# Fitting a minibinder to a Paenibacillus response regulator

Let's begin with a phenylalanine on a helix near the target's N-terminus, which our binder surrounds with side chains. The target is a putative two-component transcriptional regulator of the winged helix family, from Paenibacillus, and the binder has 81 residues. Every structure and effect here comes from a prediction model, and real binding may differ.

Target: MYSSFEQRIKTAAGAGFLPERTGQPNRRMMMVSKNTAGIHEAVTLLMDDGFDVYLSQQLPSREQVTQLAIELLICDLSPQKAAAADAVAAAAQLLVDAGVQASRILFLVAEPTLADCLTAGISAEMLVWPGHAREALLHARRLMRSGASSEASLAQTSEARHVDSGGNAAAANGVRQFKDLDIDLGRMAVYRDNRQLRLTRTEYELLLVLLNADGSVLTRDAITERIWGCAMFGNSNTVDVHIKTLRKKLGDNAIFPKYVATVRGAGYRLADERPGQQPRYSAPASAVSV

Starting binder: MRKVFRLRNSKGQTIIIAVEHRPGKGYVVVEVVVDGEDIEVFMRSDPEENLVRLLFLFLSEEDIERYRETIERILEEVEKS

Co-folded model of the target and the binder:
Amino acid sequence: MYSSFEQRIKTAAGAGFLPERTGQPNRRMMMVSKNTAGIHEAVTLLMDDGFDVYLSQQLPSREQVTQLAIELLICDLSPQKAAAADAVAAAAQLLVDAGVQASRILFLVAEPTLADCLTAGISAEMLVWPGHAREALLHARRLMRSGASSEASLAQTSEARHVDSGGNAAAANGVRQFKDLDIDLGRMAVYRDNRQLRLTRTEYELLLVLLNADGSVLTRDAITERIWGCAMFGNSNTVDVHIKTLRKKLGDNAIFPKYVATVRGAGYRLADERPGQQPRYSAPASAVSV
Amino acid sequence: MRKVFRLRNSKGQTIIIAVEHRPGKGYVVVEVVVDGEDIEVFMRSDPEENLVRLLFLFLSEEDIERYRETIERILEEVEKS
């Protein structure tokens, strides 16, 4: 028995087109780009992953976000050359005003734009673009998940704290400590002097990945695999840019690090200045091409 | 394969709706052009709901009733397998 057209149209019209009330996840998303050819592979991967993808060259109105029930938005600003950080800030404000949750917005930006955003204090979720379409998919998946599940999984795998002879005893209560930082695993929040640092989800996860490595050097591929689930797709310098933004928000210094140390040619580690240890300084000649 | 439909809403806007199935991929693409603005949707799940949401951006209930036959044809195209 086929449902009548009139019944379906009246149901949609009579309900006022409320955002989908679900027992099943609504995976409607919008991608905004003036360079649709450059993002088409990402659209394909998102659809293959079960997203319904709306593609537009214009930022959505409030009516569009509500009527289409958009839950995630990827905004491609990577072609923007002039005043690009201002463009990110303006687009972020417009999207929030249109009803998109800030935690559900991902900007695709050129690498210099991300650096400019850091300088201007803009903390939006960003991915360096052009880059691999699979990274955009993995970011979309992360932004759609409940905020606690990834951190709980990372916390559950931190049995390495038995190997760590230093001050991780506080981690037993869902709060981990590293130097003057308090990391609240349940809230996905980092505090210093009882003030919350405004980290993006990626910056928070990056800090956790380093903490769980307990001083071991993680390659960029290892970091990429642990955060995004695939080691082969971090080559757009995305890890390096996130380390840079994390350092800035921590007030850190790459030359004399307090929290995050660079190991030239190898990757990154937690800065480990234990009593009697010298700062590790490694520059294997063949790996200096960072 | 690609089917194109034209409507005019009560605001006087011309609305062009193109429907294209991607055989073997399990989804349909709907493109809506209104006064030169273009929205495409790539639909795998619940294509009827997505189409209805998209139509109500541009069409009133009166417009939908006026174009009932055309909209029924668009729904048939979207629901083809």

That phenylalanine is the target's F5, covered by the binder's second helix. The binder's first helix lies across target I9, R28 and L68, and its fourth strand pairs with the target strand carrying V53 and L55. All edits are in the binder.

## Trial 1: E40Q/R44E

Strand residue E40 pairs backbones with target L55. Loop residue R44 forms a salt bridge with target D48 and hydrogen bonds with M47 and D52. When E40Q/R44E is introduced, predicted binding declines sharply. Q40 keeps the pairing, but E44 only grazes the target, probably because an acid suits this acidic patch poorly.

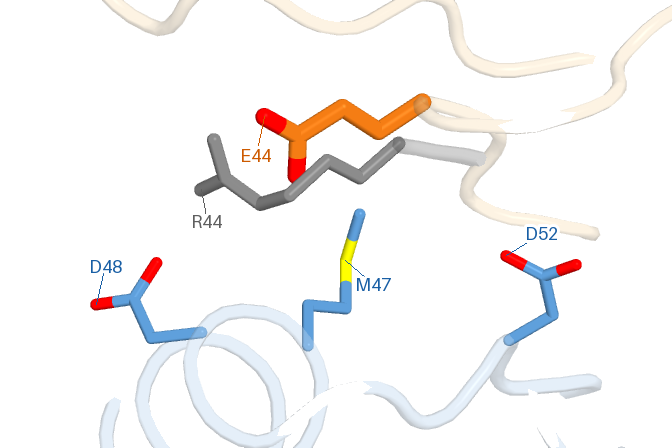
R44E near target M47, D48 and D52, with the old side chain gray, the new one orange and target residues blue. Only one of the repeated predictions is pictured each time, with dashes for its possible hydrogen bonds; the description keeps to bonds found in a majority of the models.

## Trial 2: F42H

Strand residue F42 rests against target V43, M47 and L55 and pairs backbones with V53. With F42H in place, the model suggests about the same binding. Histidine keeps these contacts, perhaps because it too is a flat ring. The starting design remains the running best.

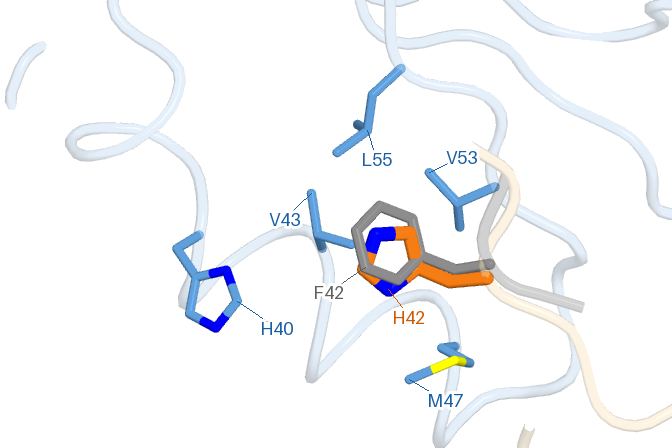
F42H among target H40, V43, M47, V53 and L55.

## Trial 3: E49W/L75E

E49, in the first helix, forms a salt bridge with target R28, while L75, in the second, touches target F5. For this variant, we'd expect far weaker binding than the running best's. The model cannot place the binder reliably. Losing the bridge or putting charge against F5 could each be responsible.

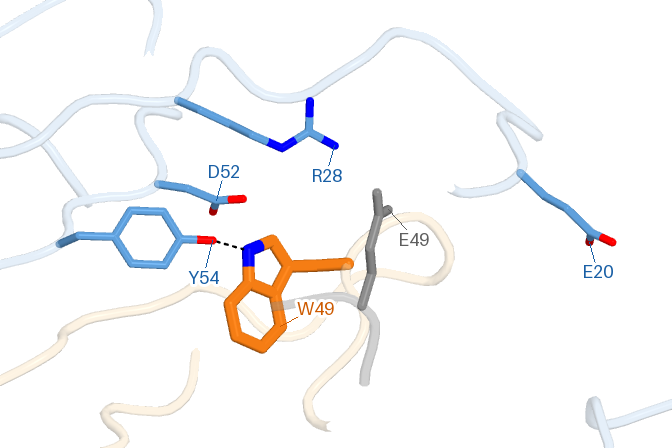
E49W with target E20, R28, D52 and Y54.

## Trial 4: E40I/L75M/E76D

E40 pairs with target L55, L75 touches target F5, and its helical neighbor E76 has no lasting contact. When these edits go in, predicted binding improves. I40 keeps the pairing, M75 reaches target F5, R8 and I9, and D76 forms a salt bridge with R8. Broader coverage of that helix plausibly helps, though we cannot divide the credit. All three edits carry forward.

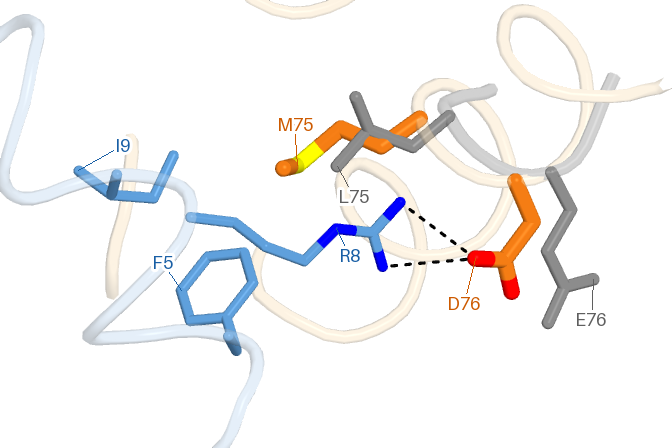
L75M/E76D beside target F5, R8 and I9.

## Trial 5: V41E/E61M

Strand residue V41 leans on target Y54, and E61, in the second helix, has no settled partner. With both edits in place, the binder is predicted to bind much worse. E41 hydrogen-bonds to Y54 and M61 touches target I9, but binder N50 loses its hold on Y54. The acid may disrupt the arrangement around that tyrosine.

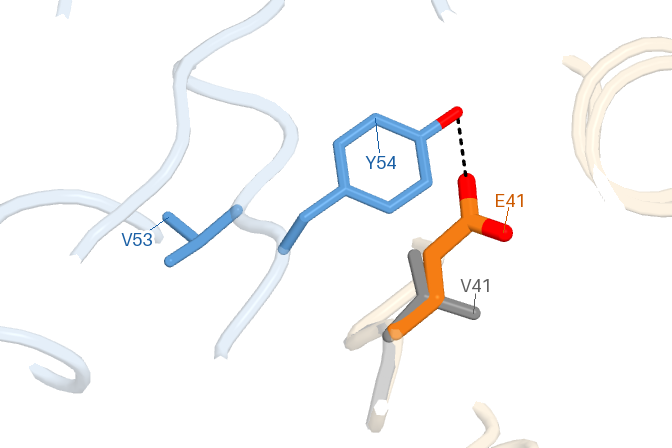
V41E beside target V53 and Y54, with the old binder laid onto the new pose.

## Trial 6: I40G/R53H/D76E

I40 pairs with target L55, and D76 bridges to target R8. R53, in the first helix, touches target R28 and L68 and hydrogen-bonds to Q67. Here we'd expect much weaker binding. The hydrogen bonds survive, but H53 trades R28 and L68 for P19, and E76 loses the bridge. Glycine may also loosen the strand.

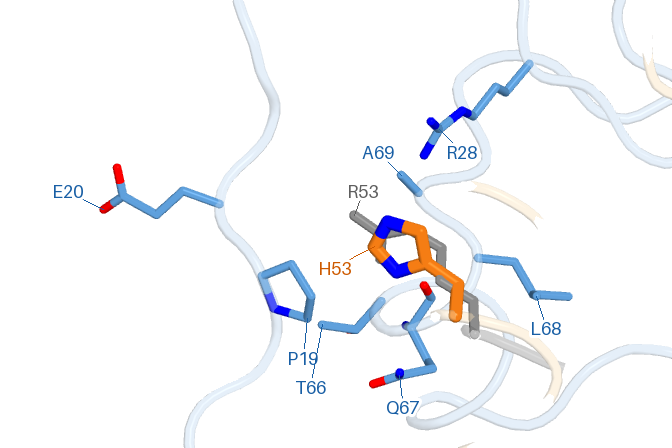
R53H with target P19, E20, R28, T66, Q67, L68 and A69.

## Trial 7: F42H

In the current running best, F42 nestles against target V43, M47, V53 and L55. When F42H is introduced this time, predicted binding declines. Histidine keeps the backbone bond but no longer packs against V43 or V53. The smaller, more polar ring seems a marginal fit, tolerated in one background and costly in another.

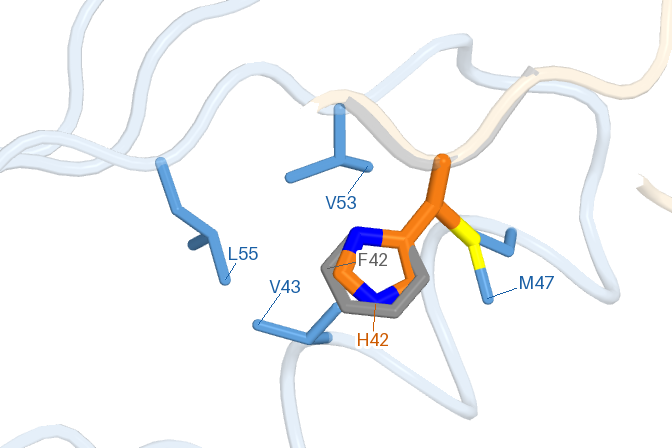
F42H among target V43, M47, V53 and L55.

## Trial 8: D38E/R44V/L57F

Strand residue D38 brushes target L55 and S56, R44 bridges to target D48, and L57, in the first helix, contacts target E63, Q64, Q67 and L68. With these edits, modelled binding is worse. E38 stays peripheral. V44 touches target M47, G50 and F51 but gives up the bridge, and F57 misses L68. Either loss might matter.

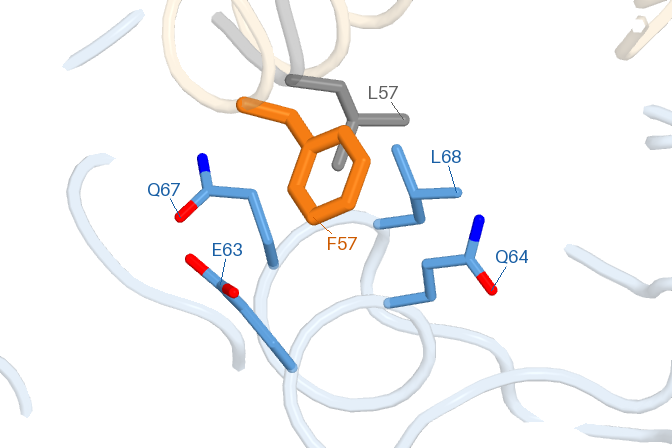
L57F beside target E63, Q64, Q67 and L68.

## Trial 9: I40P/S45G

I40 pairs with target L55, and loop residue S45 hydrogen-bonds to target D52. For this pair, we'd expect far weaker binding. No dependable complex emerges. Proline lacks the amide hydrogen used in strand pairing, a likely problem, though glycine also removes serine's hydroxyl.

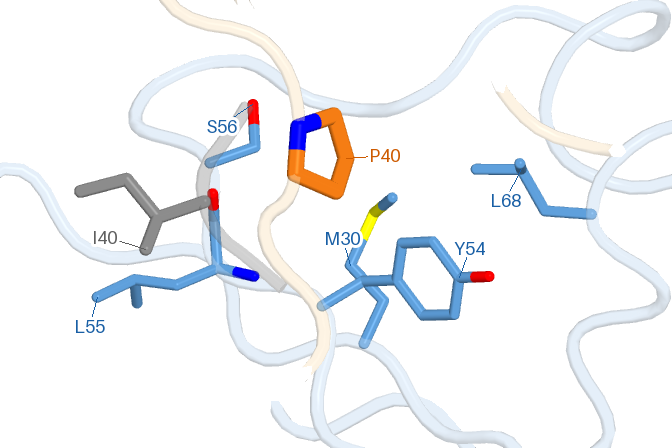
I40P near target M30, Y54, L55, S56 and L68, with the variant laid onto the earlier design's pose.

## Trial 10: F42W/N50D/E79R

F42 sits against target V43, M47, V53 and L55. N50, in the first helix, hydrogen-bonds to target R28, D52 and Y54, and E79, in the second, skims target R8. When all three change, predicted binding falls. W42 keeps its contacts and R79 finds no partner. D50 bridges to R28 but sits near the like-charged D52, so a neutral amide may fit better.

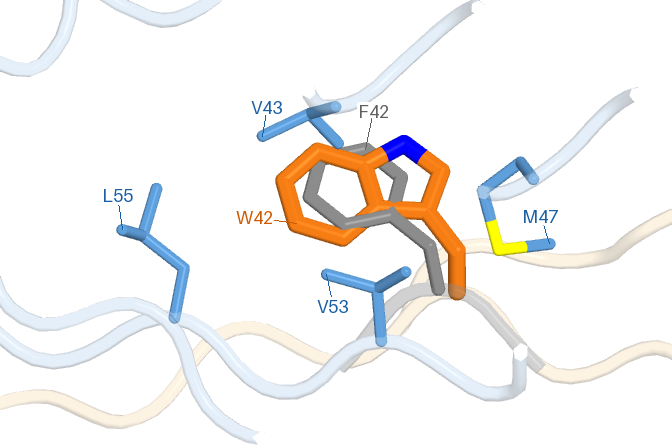
F42W among target V43, M47, V53 and L55.

## Trial 11: E48L/L57Q/E79L

E48, in the first helix, forms a salt bridge with target R8, which E79 skims. L57 contacts target E63, Q64, Q67 and L68. With these edits in place, the model suggests much worse binding. L48 touches R8 but cannot pair with its charge, L79 stays marginal, and Q57 loses E63. Binder L54 also slips off target L68, so several losses may add up.

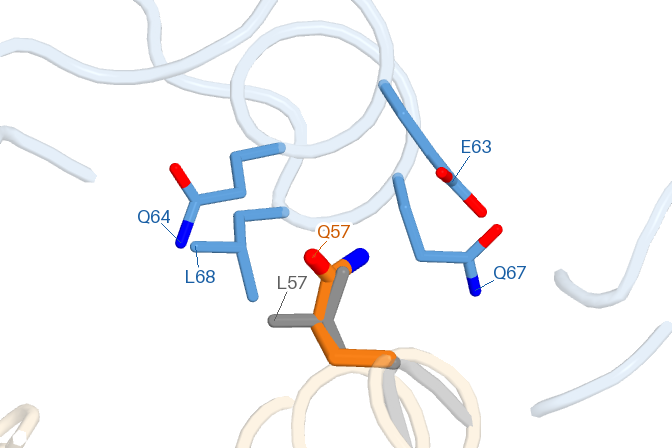
L57Q beside target E63, Q64, Q67 and L68.

## Trial 12: E49H

E49 lies against target R28 and pairs with its charge. For the E49H variant, we'd expect binding far weaker than the running best's. Histidine contacts target A12 and L18 instead. Because the edit stands alone, this is good evidence that the salt bridge matters, consistent with trial 3.

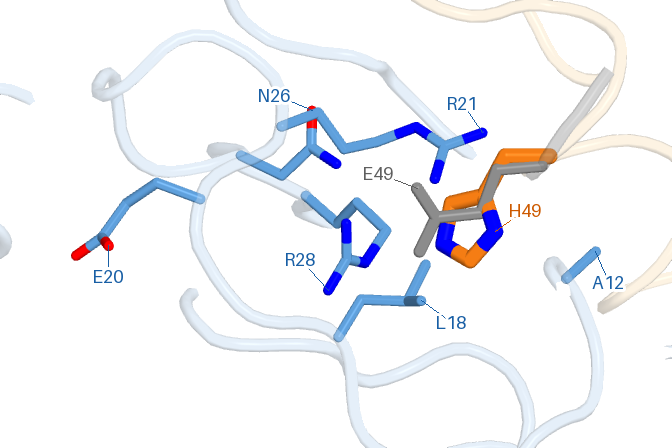
E49H with target A12, L18, E20, R21, N26 and R28.

## Trial 13: R44L

R44 ties the loop to target M47, D48 and D52. When R44L goes in, predicted binding declines. Leucine makes only a glancing contact with D52. Like glutamate and valine, it loses the bridge to D48 and the hydrogen bond to M47's backbone, suggesting that arginine's charged tip is valuable.

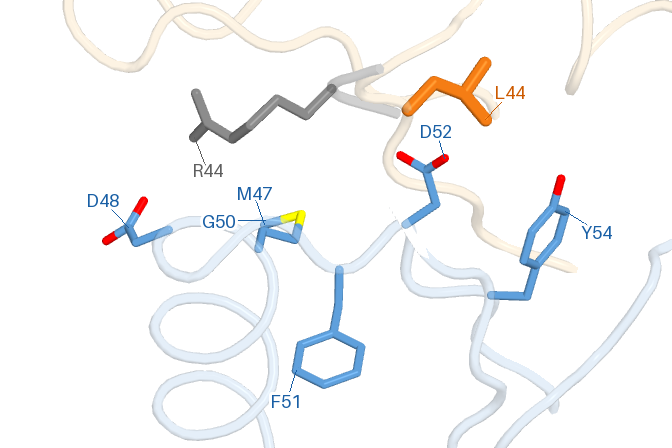
R44L near target M47, D48, G50, F51, D52 and Y54.

## Trial 14: D38N/L54M

D38 brushes target L55 and S56, and L54, in the first helix, touches target L68. With D38N/L54M in place, the binder is predicted to bind better. N38 stays peripheral, M54 settles against target Y54, and binder M43 now touches target D52. Flexible methionine may suit the tyrosine, though removing a charge could also help. Both edits carry forward.

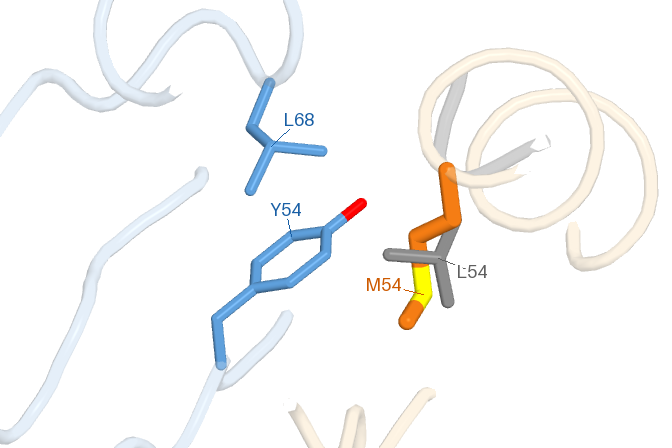
L54M with target Y54 and L68.

## Trial 15: M43S

M43, at the end of the fourth strand, rests against target D52. For M43S, we'd expect stronger binding than the running best's. Serine hardly reaches D52, but binder S45 and D46 gain backbone hydrogen bonds to it, and D46 bridges to target R28. The smaller side chain probably lets the loop settle closer. This edit is kept.

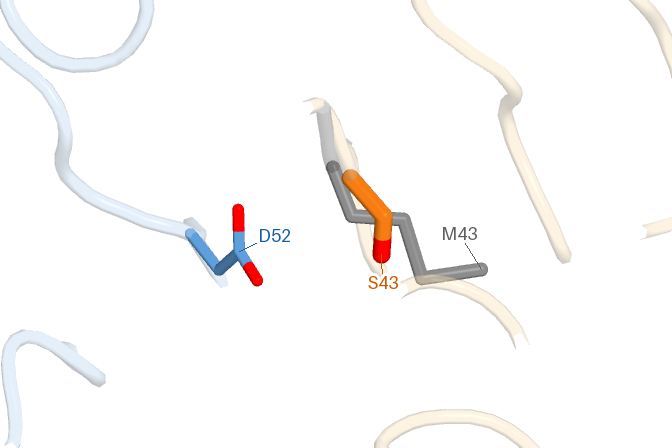
M43S near target D52, with the old binder laid onto the new pose.

## What this target wants

The overall best carries D38N/E40I/M43S/L54M/L75M/E76D. Its interface is confidently modelled, and its predicted binding is far better than the starting design's.

Final binder: MRKVFRLRNSKGQTIIIAVEHRPGKGYVVVEVVVDGENIIVFSRSDPEENLVRMLFLFLSEEDIERYRETIERIMDEVEKS

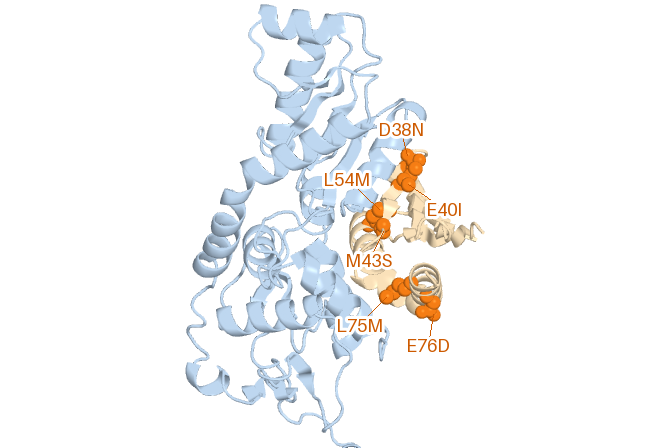
The final complex, with the target pale blue, the binder pale orange and side chains that differ from the start as orange spheres.

The predictions favor a binder strand that pairs with target V53 and L55, with phenylalanine at binder position 42. Single edits most clearly support glutamate at 49 for target R28, arginine at 44 for target D48, and a small residue such as serine at 43.

Combined edits give more tentative support to nonpolar side chains at binder positions 40, 41 and 57, methionine at 54 for target Y54, and methionine at 75 for target F5 and I9. They also favor keeping binder N50 and R53, with acids at 48 and 76 facing target R8.

Above all, the predictions argue against trading the salt bridges at binder positions 44 and 49 for packing. Proline or glycine in the pairing strand, and new acids beside target F5, D52 or Y54 at binder positions 75, 50 or 41, also look risky, though none was tested alone.